Side-chain recognition between a nanobody and an addiction module antidote protein

The target is an addiction module antidote protein from Anaerobiospirillum thomasii, or possibly one domain of it.

Target sequence: MPWPTRPSIDFINIDEDCICLLNDALKTKDLKYVLTTLCVLARYKGMSKIAKESNTNRAHLYKILSENGNPSAKKLMQIMDVLGIELSATLKKHNNLKAI

The site is mostly helical. Target residues I14, L21, Y33, T36, V40 and Y44 offer a largely nonpolar surface, accompanied by the charged side chains of D17, R43 and R58 and by I12 in a loop. The binder is a nanobody of 122 residues.

Starting binder sequence: QVQLVESGGGLVQPGGSLRLSCAASGFIPDVLAMGWYRQAPGKQRELVARFFDFNLTVYADSVKGRFTISGDNAKNTVYLQMNSLKPEDTAVYYCNAIFNDPENDDEPVDYWGQGTQVTVSS

Here is the predicted structure of the unmutated complex.
Amino acid sequence: MPWPTRPSIDFINIDEDCICLLNDALKTKDLKYVLTTLCVLARYKGMSKIAKESNTNRAHLYKILSENGNPSAKKLMQIMDVLGIELSATLKKHNNLKAI
Amino acid sequence: QVQLVESGGGLVQPGGSLRLSCAASGFIPDVLAMGWYRQAPGKQRELVARFFDFNLTVYADSVKGRFTISGDNAKNTVYLQMNSLKPEDTAVYYCNAIFNDPENDDEPVDYWGQGTQVTVSS
Repeated sequence: MPWPTRPSIDFINIDEDCICLLNDALKTKDLKYVLTTLCVLARYKGMSKIAKESNTNRAHLYKILSENGNPSAKKLMQIMDVLGIELSATLKKHNNLKAI
Repeated sequence: QVQLVESGGGLVQPGGSLRLSCAASGFIPDVLAMGWYRQAPGKQRELVARFFDFNLTVYADSVKGRFTISGDNAKNTVYLQMNSLKPEDTAVYYCNAIFNDPENDDEPVDYWGQGTQVTVSS
């Protein structure tokens, strides 16, 4: 029996892709990479919806999530919260002299 | 209406290479992402690689270092260079494109190609 010629649409998970990208971006400490990844996720979830929930407008949200954006930490945390992203921190502990 | 046209599949020996391409045509608004999925018989479909705006890319762990996705924004085309092919890479490869529909509150809409068979066999 042949499989369908078109794969199931339910298998697409942009959220997981974007979270992987965001984690890589945070490791590089590159704000441009963080902002552009958040832009992709916001576009996937609906830019107008995310802007409204972040107490701003679509044009401004595009501007602050651009490669040249520089949102305040407060605004950035608000946008991540609206996008459903929760940050956590871990200490760097992997080196050649392993703790005992 | 967006149409996706795939090419580049075929039969190759283990260790060989193939290059897949997928071109989007029609009235194309801003493309959010283009990419490749694959499905082997009896298995779930899996993401192979995805190319986003800003040249952001994601790869499945099983293909990292062997496969490279790239895009040509002027042609709305994505490519998948597949090197060091293994029998476990045998599958139907599907192109996928996602864009925002400005006439429907920027709702994401996805399109799929019909798939192209890649067979890695000695």

Residues are numbered sequentially along each chain, not by an antibody convention. At the start, the binder's CDR2 loop lays F52, F54, L56 and V58 against the helices, while its R50 and D53 form salt bridges with target D17 and R43, respectively. CDR1, CDR3 and the framework supply further contacts. All structures, and the effects of every sequence change, are computed rather than measured. Each trial is made on the running best and compared with it.

When F99R/N100Q is modeled in the starting design, the complex is stabilized, and the pair is carried forward. Both positions lie in CDR3. Binder N100 hydrogen bonds to target R43 and its backbone; the longer Q100 lies against R43 and hydrogen bonds to both R43 and target Y62. Elsewhere, binder Y37 and D105 gain hydrogen bonds to the target backbone at F11 and S48, while binder D106 loses its salt bridge with target R58. Position 99 has no lasting contact in either form. Glutamine's reach is thus a plausible cause, but an indirect effect of R99 cannot be excluded.

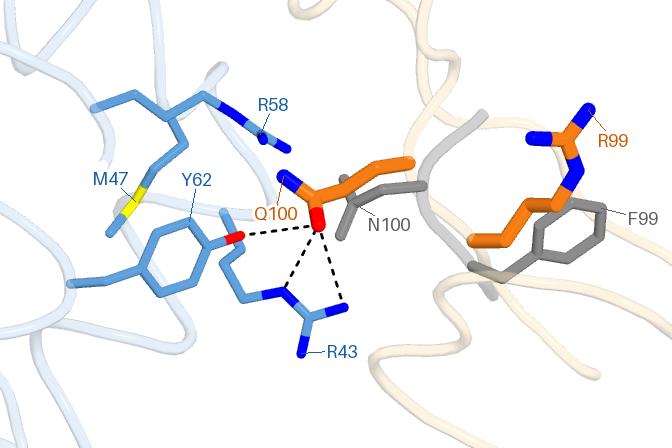
F99R/N100Q near target R43, M47, R58 and Y62, with old side chains in gray, new ones in orange and target residues in blue. Throughout, dashed lines are the polar contacts of just the one model drawn; some don't hold up in repeat predictions, and the text doesn't count them.

The expectation for L32P/P108L is that it greatly weakens binding. In CDR1, P32 keeps the leucine's contact with target R43 and adds Y44; in CDR3, L108 keeps target Y44 and adds I9. However, binder F52 leaves target I14, binder V58 leaves target D17, and binder Y37 loses its hydrogen bond. Moving prolines into and out of loops alters their backbone preferences, which may explain these distant losses.

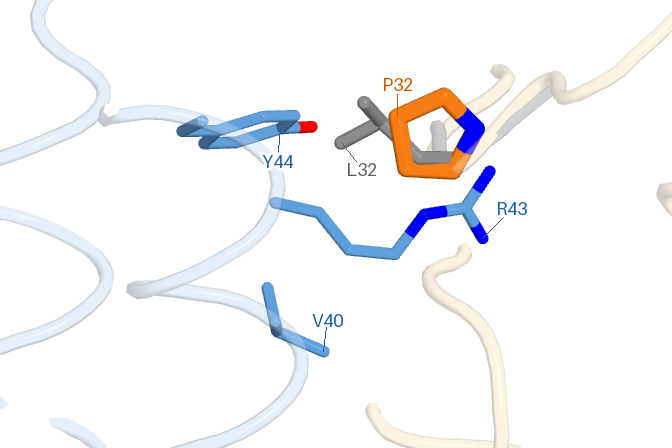
L32P beside target V40, R43 and Y44.

With P108L alone installed, the design is predicted to be an inferior binder. Leucine rests on target Y44 as proline does, but binder Y37 parts from target F11. Proline may help by restraining CDR3. The setback is smaller than with L32P/P108L, suggesting that L32P adds harm of its own.

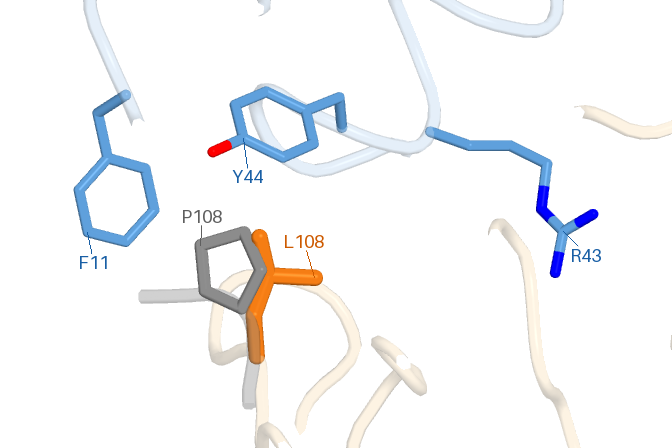
P108L with target F11, R43 and Y44.

F52Q is predicted to weaken binding to the target. The CDR2 phenylalanine spreads across target I14, D17, C18, L21 and V40, whereas glutamine retains only I14. Binder I98 also loses target I14, and a new salt bridge from binder E103 to target R58 does not make up the difference. A flexible polar amide is probably a poor substitute for a broad ring on this mostly hydrophobic patch.

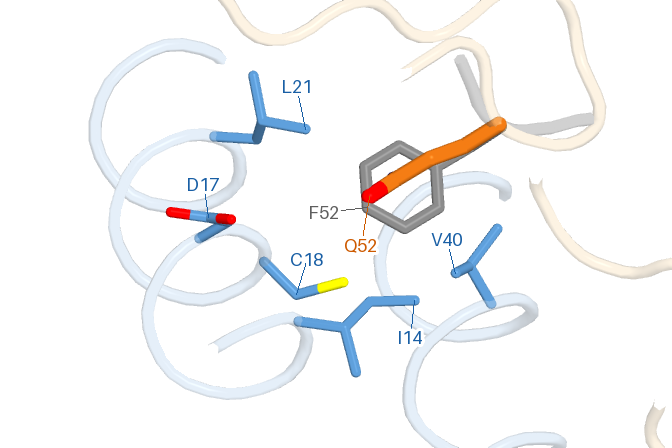
F52Q among target I14, D17, C18, L21 and V40.

When R50K/F54Q is modeled, the complex is greatly destabilized. Binder R50 lies on target I14 and pairs with D17; lysine keeps the charge but loses both contacts and meets target Y44 instead. Binder F54 covers target T36, C39, V40 and E67, where glutamine finds no stable partner. The nanobody also shifts on the target. Either CDR2 replacement could be responsible, since a salt bridge and an aromatic contact disappear together.

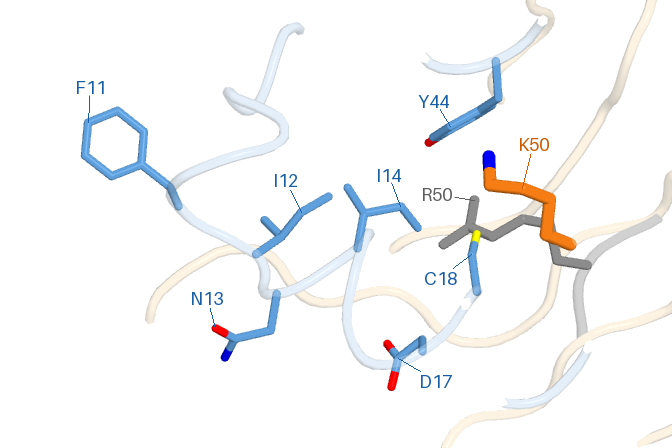
R50K with target I14, D17, Y44 and nearby residues.

The prediction is that F52P severely weakens binding. The binder can no longer be placed reliably, so no new contacts can be described. Proline removes the ring that spans target I14, L21 and V40, and it also constrains the CDR2 backbone, which may be why it fares worse than glutamine.

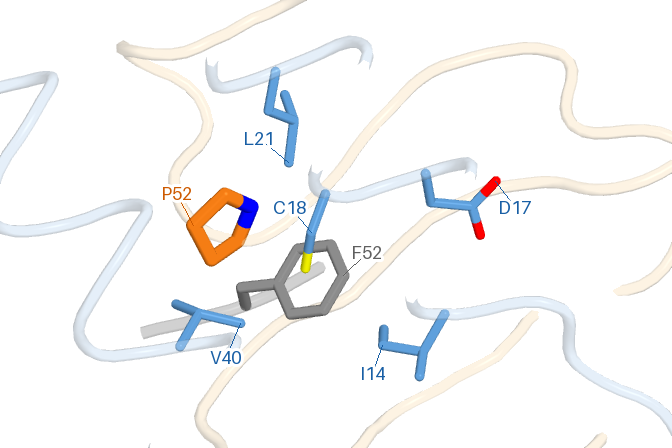
F52P with target I14, D17, C18, L21 and V40.

With D110V installed, the design is expected to be an equivalent binder, and the running best keeps D110. This CDR3 aspartate rests against target I12, and valine touches both I12 and target I9. The charge appears dispensable here, yet the added nonpolar contact brings no clear benefit.

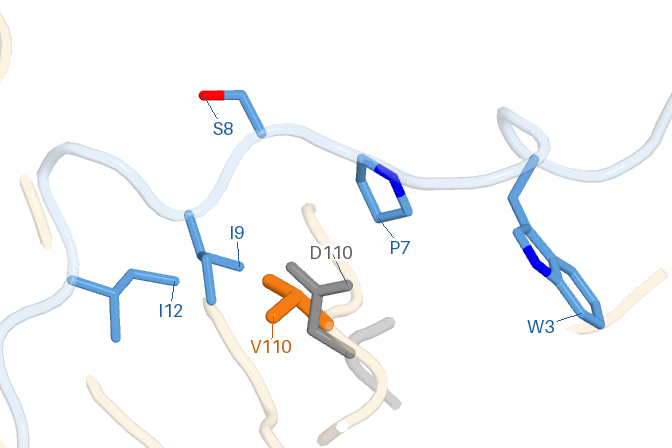
D110V near target W3, P7, S8, I9 and I12.

Q100W is computed to weaken binding. The CDR3 glutamine hydrogen bonds to target R43 and Y62, while tryptophan abandons both and leans on target R58. Binder Y37 also loses its hydrogen bond to the target backbone. The position seems to suit a slender polar side chain that can engage R43 better than a bulky ring.

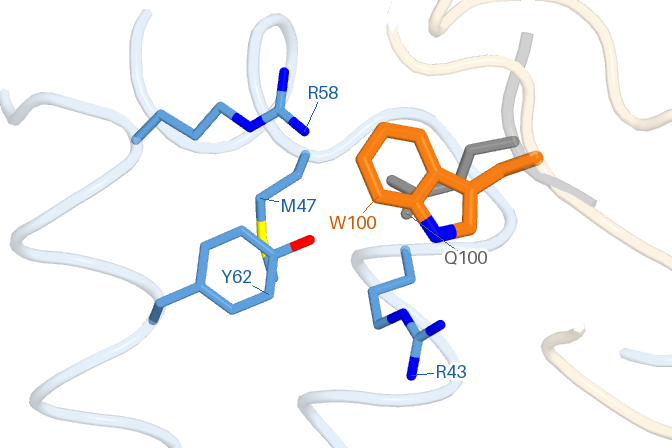
Q100W with target R43, M47, R58 and Y62.

When F52N/I98G is modeled, the complex is greatly destabilized, and no dependable arrangement of the partners emerges. In the running best, binder F52 and the CDR3 residue I98 both touch target I14, and I98 also meets target I12. A short amide and a glycine strip away much of that nonpolar cover. The result agrees with the other replacements of F52, although the share due to I98G is unknown.

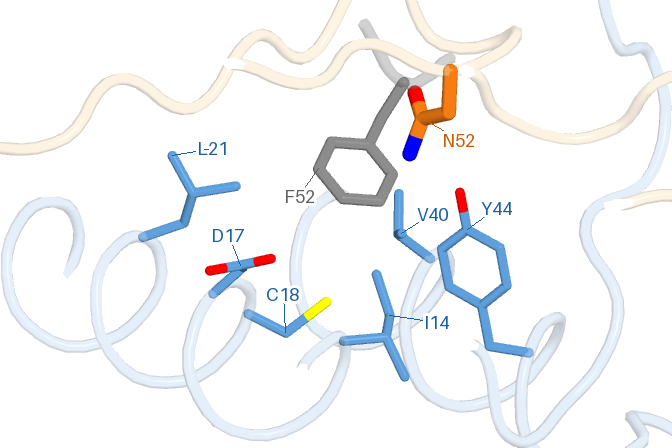
F52N with target I14, D17, C18, L21, V40 and Y44.

The expectation is that V31H/V58R weakens binding. Position 31, in CDR1, only grazes target R43 as either valine or histidine. In CDR2, V58 lies against target D17 and L21; arginine forms a salt bridge with D17 and reaches target C20, but gives up L21. The new charge pair may be worth less than the lost hydrophobic contact, though the histidine could also contribute.

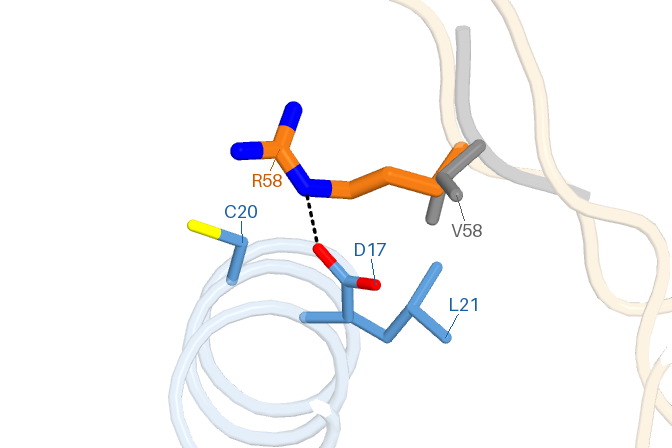
V58R beside target D17, C20 and L21.

With L56I installed, the design is predicted to be a far inferior binder. The CDR2 leucine fits against target L21, Y33, T36 and T37, and isoleucine keeps all but T37. Farther away, binder framework residues Y37 and R45 lose target F11, while binder D106 gains target G46 and S48. Branching next to the backbone may change how the binder sits, but the small local difference does not by itself explain so large an effect.

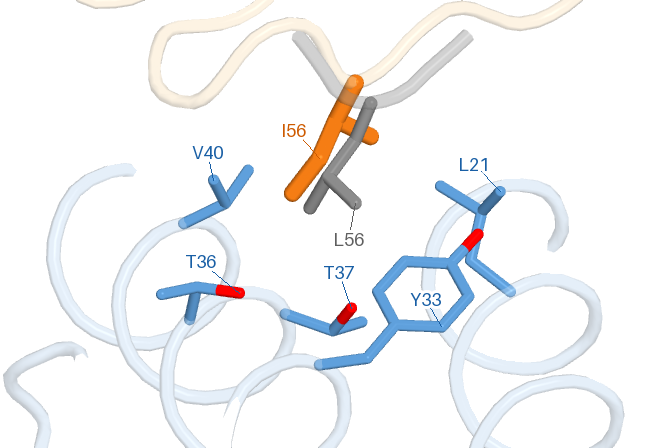
L56I among target L21, Y33, T36, T37 and V40.

V58S is predicted to weaken binding to the target. Serine trades the valine's packing against target D17 and L21 for a hydrogen bond to D17, and binder Y37 loses target F11. Both serine and arginine at this position therefore gain a polar link to D17 while losing L21, which suggests that the nonpolar contact matters more.

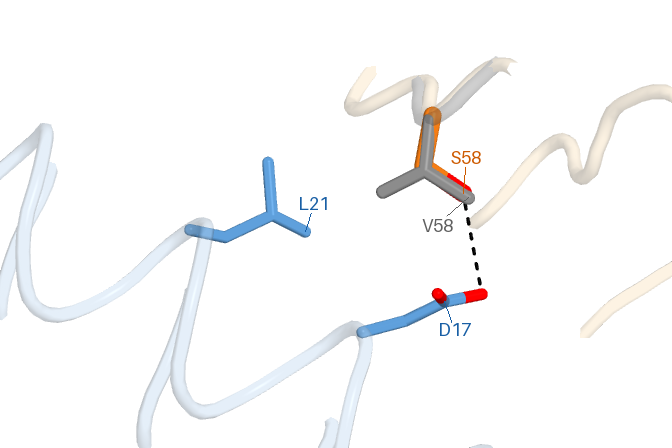
V58S beside target D17 and L21.

When D53I is modeled, the complex is stabilized, and the replacement joins F99R/N100Q in the running best. The CDR2 aspartate forms a salt bridge with target R43, whereas isoleucine nestles against both R43 and target V40. Binder P102 also comes to rest on R43, while binder D30 loses a backbone hydrogen bond to it. Arginine has a hydrocarbon stem as well as a charged tip. Covering that stem and the adjacent valine may be more favorable than a salt bridge, whose partners must shed water to pair.

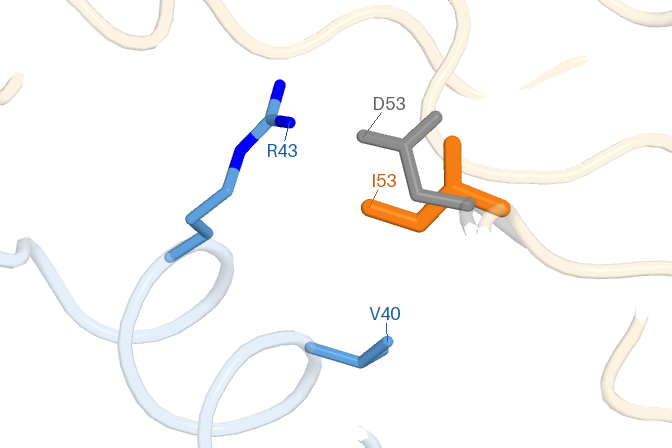
D53I beside target V40 and R43.

The prediction is that A33L weakens binding. The CDR1 alanine has no persistent contact, and leucine reaches target I14. At the same time, binder F52 and I98 both lose I14, binder P102 leaves target R43, and binder D110 approaches the like-charged target D10. The larger side chain appears to displace neighbors that already cover I14.

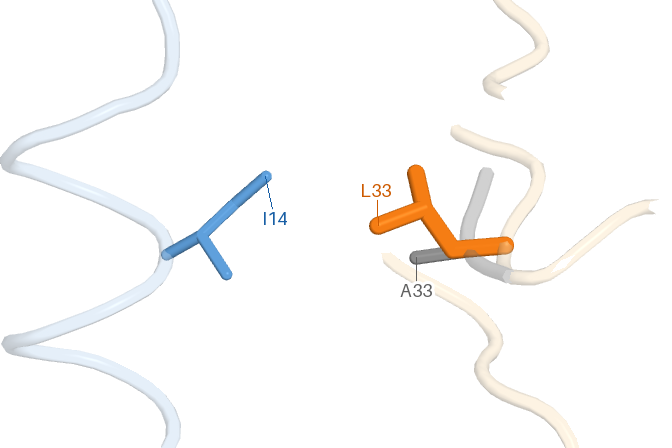
A33L beside target I14.

With L32I/I53A installed, the design is expected to be a much poorer binder. Binder I32 keeps target R43 and Y44 but loses the leucine's contact with V40, and binder A53 scarcely reaches target V40 or R43. Binder L56 and I98 also lose target T36 and I14, respectively. Both replacements withdraw from V40, a plausible source of the damage, although this trial cannot divide the effect between them.

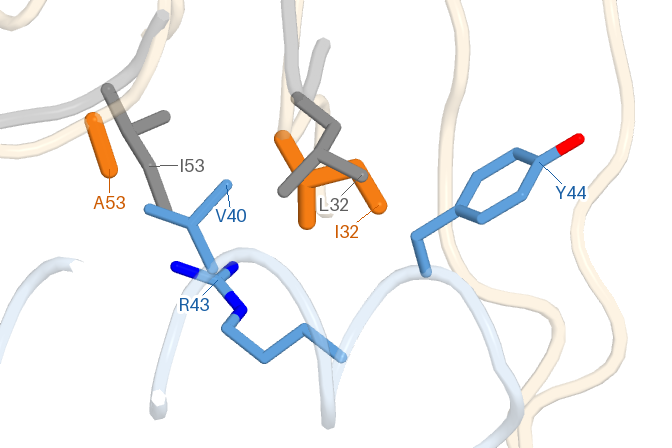
L32I/I53A with target V40, R43 and Y44.

L32P/I53W is predicted to weaken binding severely. Binder L32 and I53 both lie against target V40 and R43, but after the change the binder's position is too uncertain for contacts to be assigned. Proline may distort CDR1, tryptophan may overfill the shared space, or both may happen.

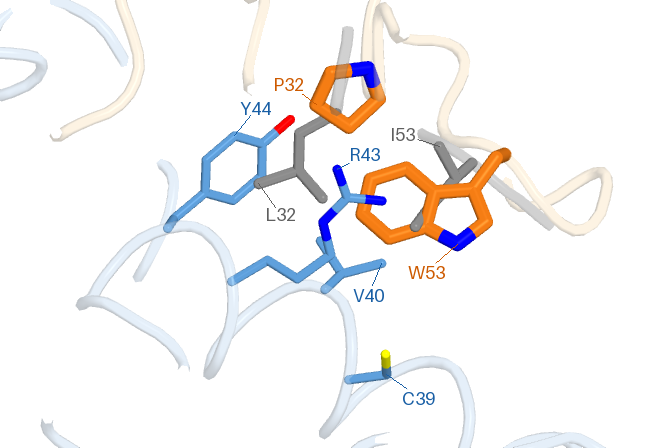
L32P/I53W with target C39, V40, R43 and Y44.

When L56V is modeled, the complex is greatly destabilized. The shorter valine keeps target L21 and Y33 but loses T36. The nanobody settles differently, with binder V58 leaving target D17 and binder P102 leaving target R43. Valine and isoleucine both branch at the beta carbon and both fare badly here, so the position seems to need leucine's shape as well as its hydrophobicity.

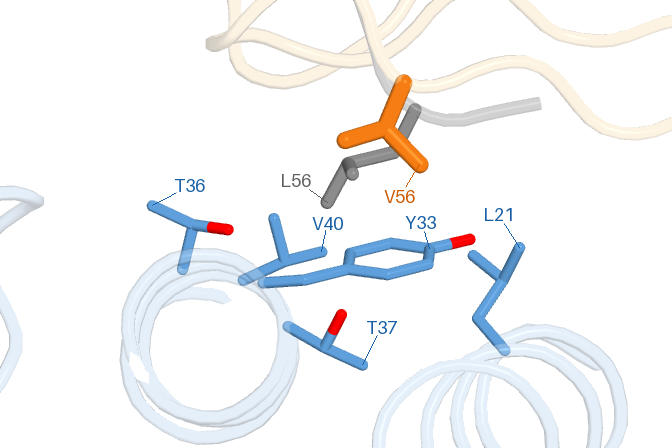
L56V among target L21, Y33, T36, T37 and V40.

The expectation is that L32I/D110N leaves binding essentially unchanged, and the pair is not carried forward. Binder L32 touches target V40, R43 and Y44, while I32 keeps only Y44. Binder N110 merely brushes target I9 and I12, where aspartate rests on I12, and binder I53 and P102 lose target R43. The contacts do not explain why these losses cost so little. Unless D110N compensates, L32I is tolerated, which points toward I53A, alone or in combination, as the liability in L32I/I53A.

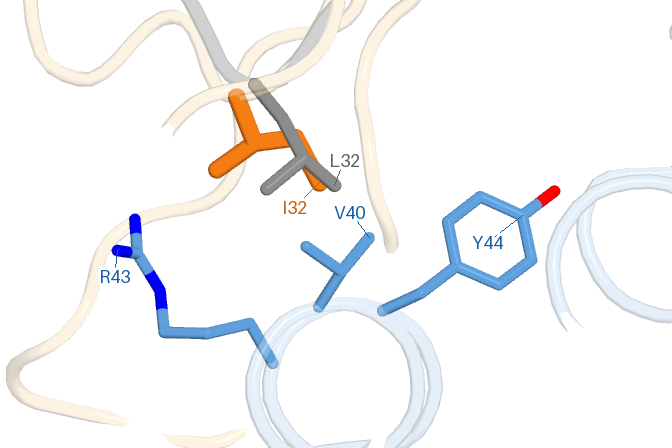
L32I beside target V40, R43 and Y44.

With Q100E installed, the design is predicted to be an equivalent binder, and Q100 stays. Glutamate lies against target R43 as glutamine does, exchanging hydrogen bonds for a salt bridge, while binder P102 loses its contact with R43. The two side chains are nearly the same size, so reach and polarity appear to matter more here than charge.

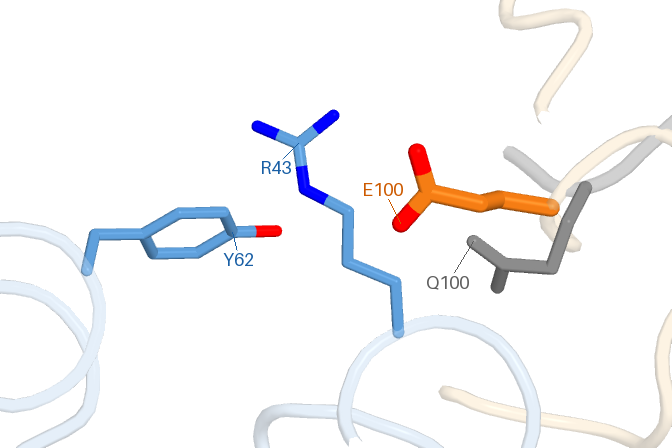
Q100E beside target R43 and Y62.

The best design overall carries D53I/F99R/N100Q. It is predicted to bind far better than the starting nanobody, and its interface is modeled with confidence.

Final binder sequence: QVQLVESGGGLVQPGGSLRLSCAASGFIPDVLAMGWYRQAPGKQRELVARFFIFNLTVYADSVKGRFTISGDNAKNTVYLQMNSLKPEDTAVYYCNAIRQDPENDDEPVDYWGQGTQVTVSS

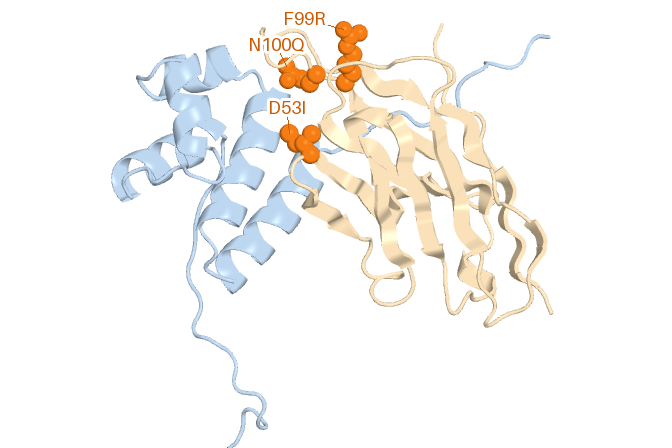
The whole final complex, with the target in pale blue, the binder in pale orange and the side chains of D53I/F99R/N100Q as orange spheres.

The predictions favor a binder whose CDR2 fits closely over the target's nonpolar helical surface. The clearest preferences are for an aromatic F52 across target I14, L21 and V40, for leucine at binder position 56 against target L21, Y33 and T36, and for a small nonpolar V58 beside target L21. At binder position 53, isoleucine against target V40 and R43 is preferred to an acid. Binder R50, paired with target D17, and the hydrophobic binder residues F54 and I98 are also worth keeping, although the evidence for them comes only from combined replacements.

In CDR3, the predictions favor glutamine or glutamate at position 100 to engage target R43, and proline over leucine at position 108, against target Y44. Binder position 110 is permissive, and position 32 appears to accept leucine or isoleucine. The changes to avoid in the binder are proline at 52 and probably at 32, beta branching at 56, extra bulk at 33 or 100, and polar side chains at 52 or 58. On this surface, a new hydrogen bond or salt bridge is not expected to repay the loss of well-fitted nonpolar packing.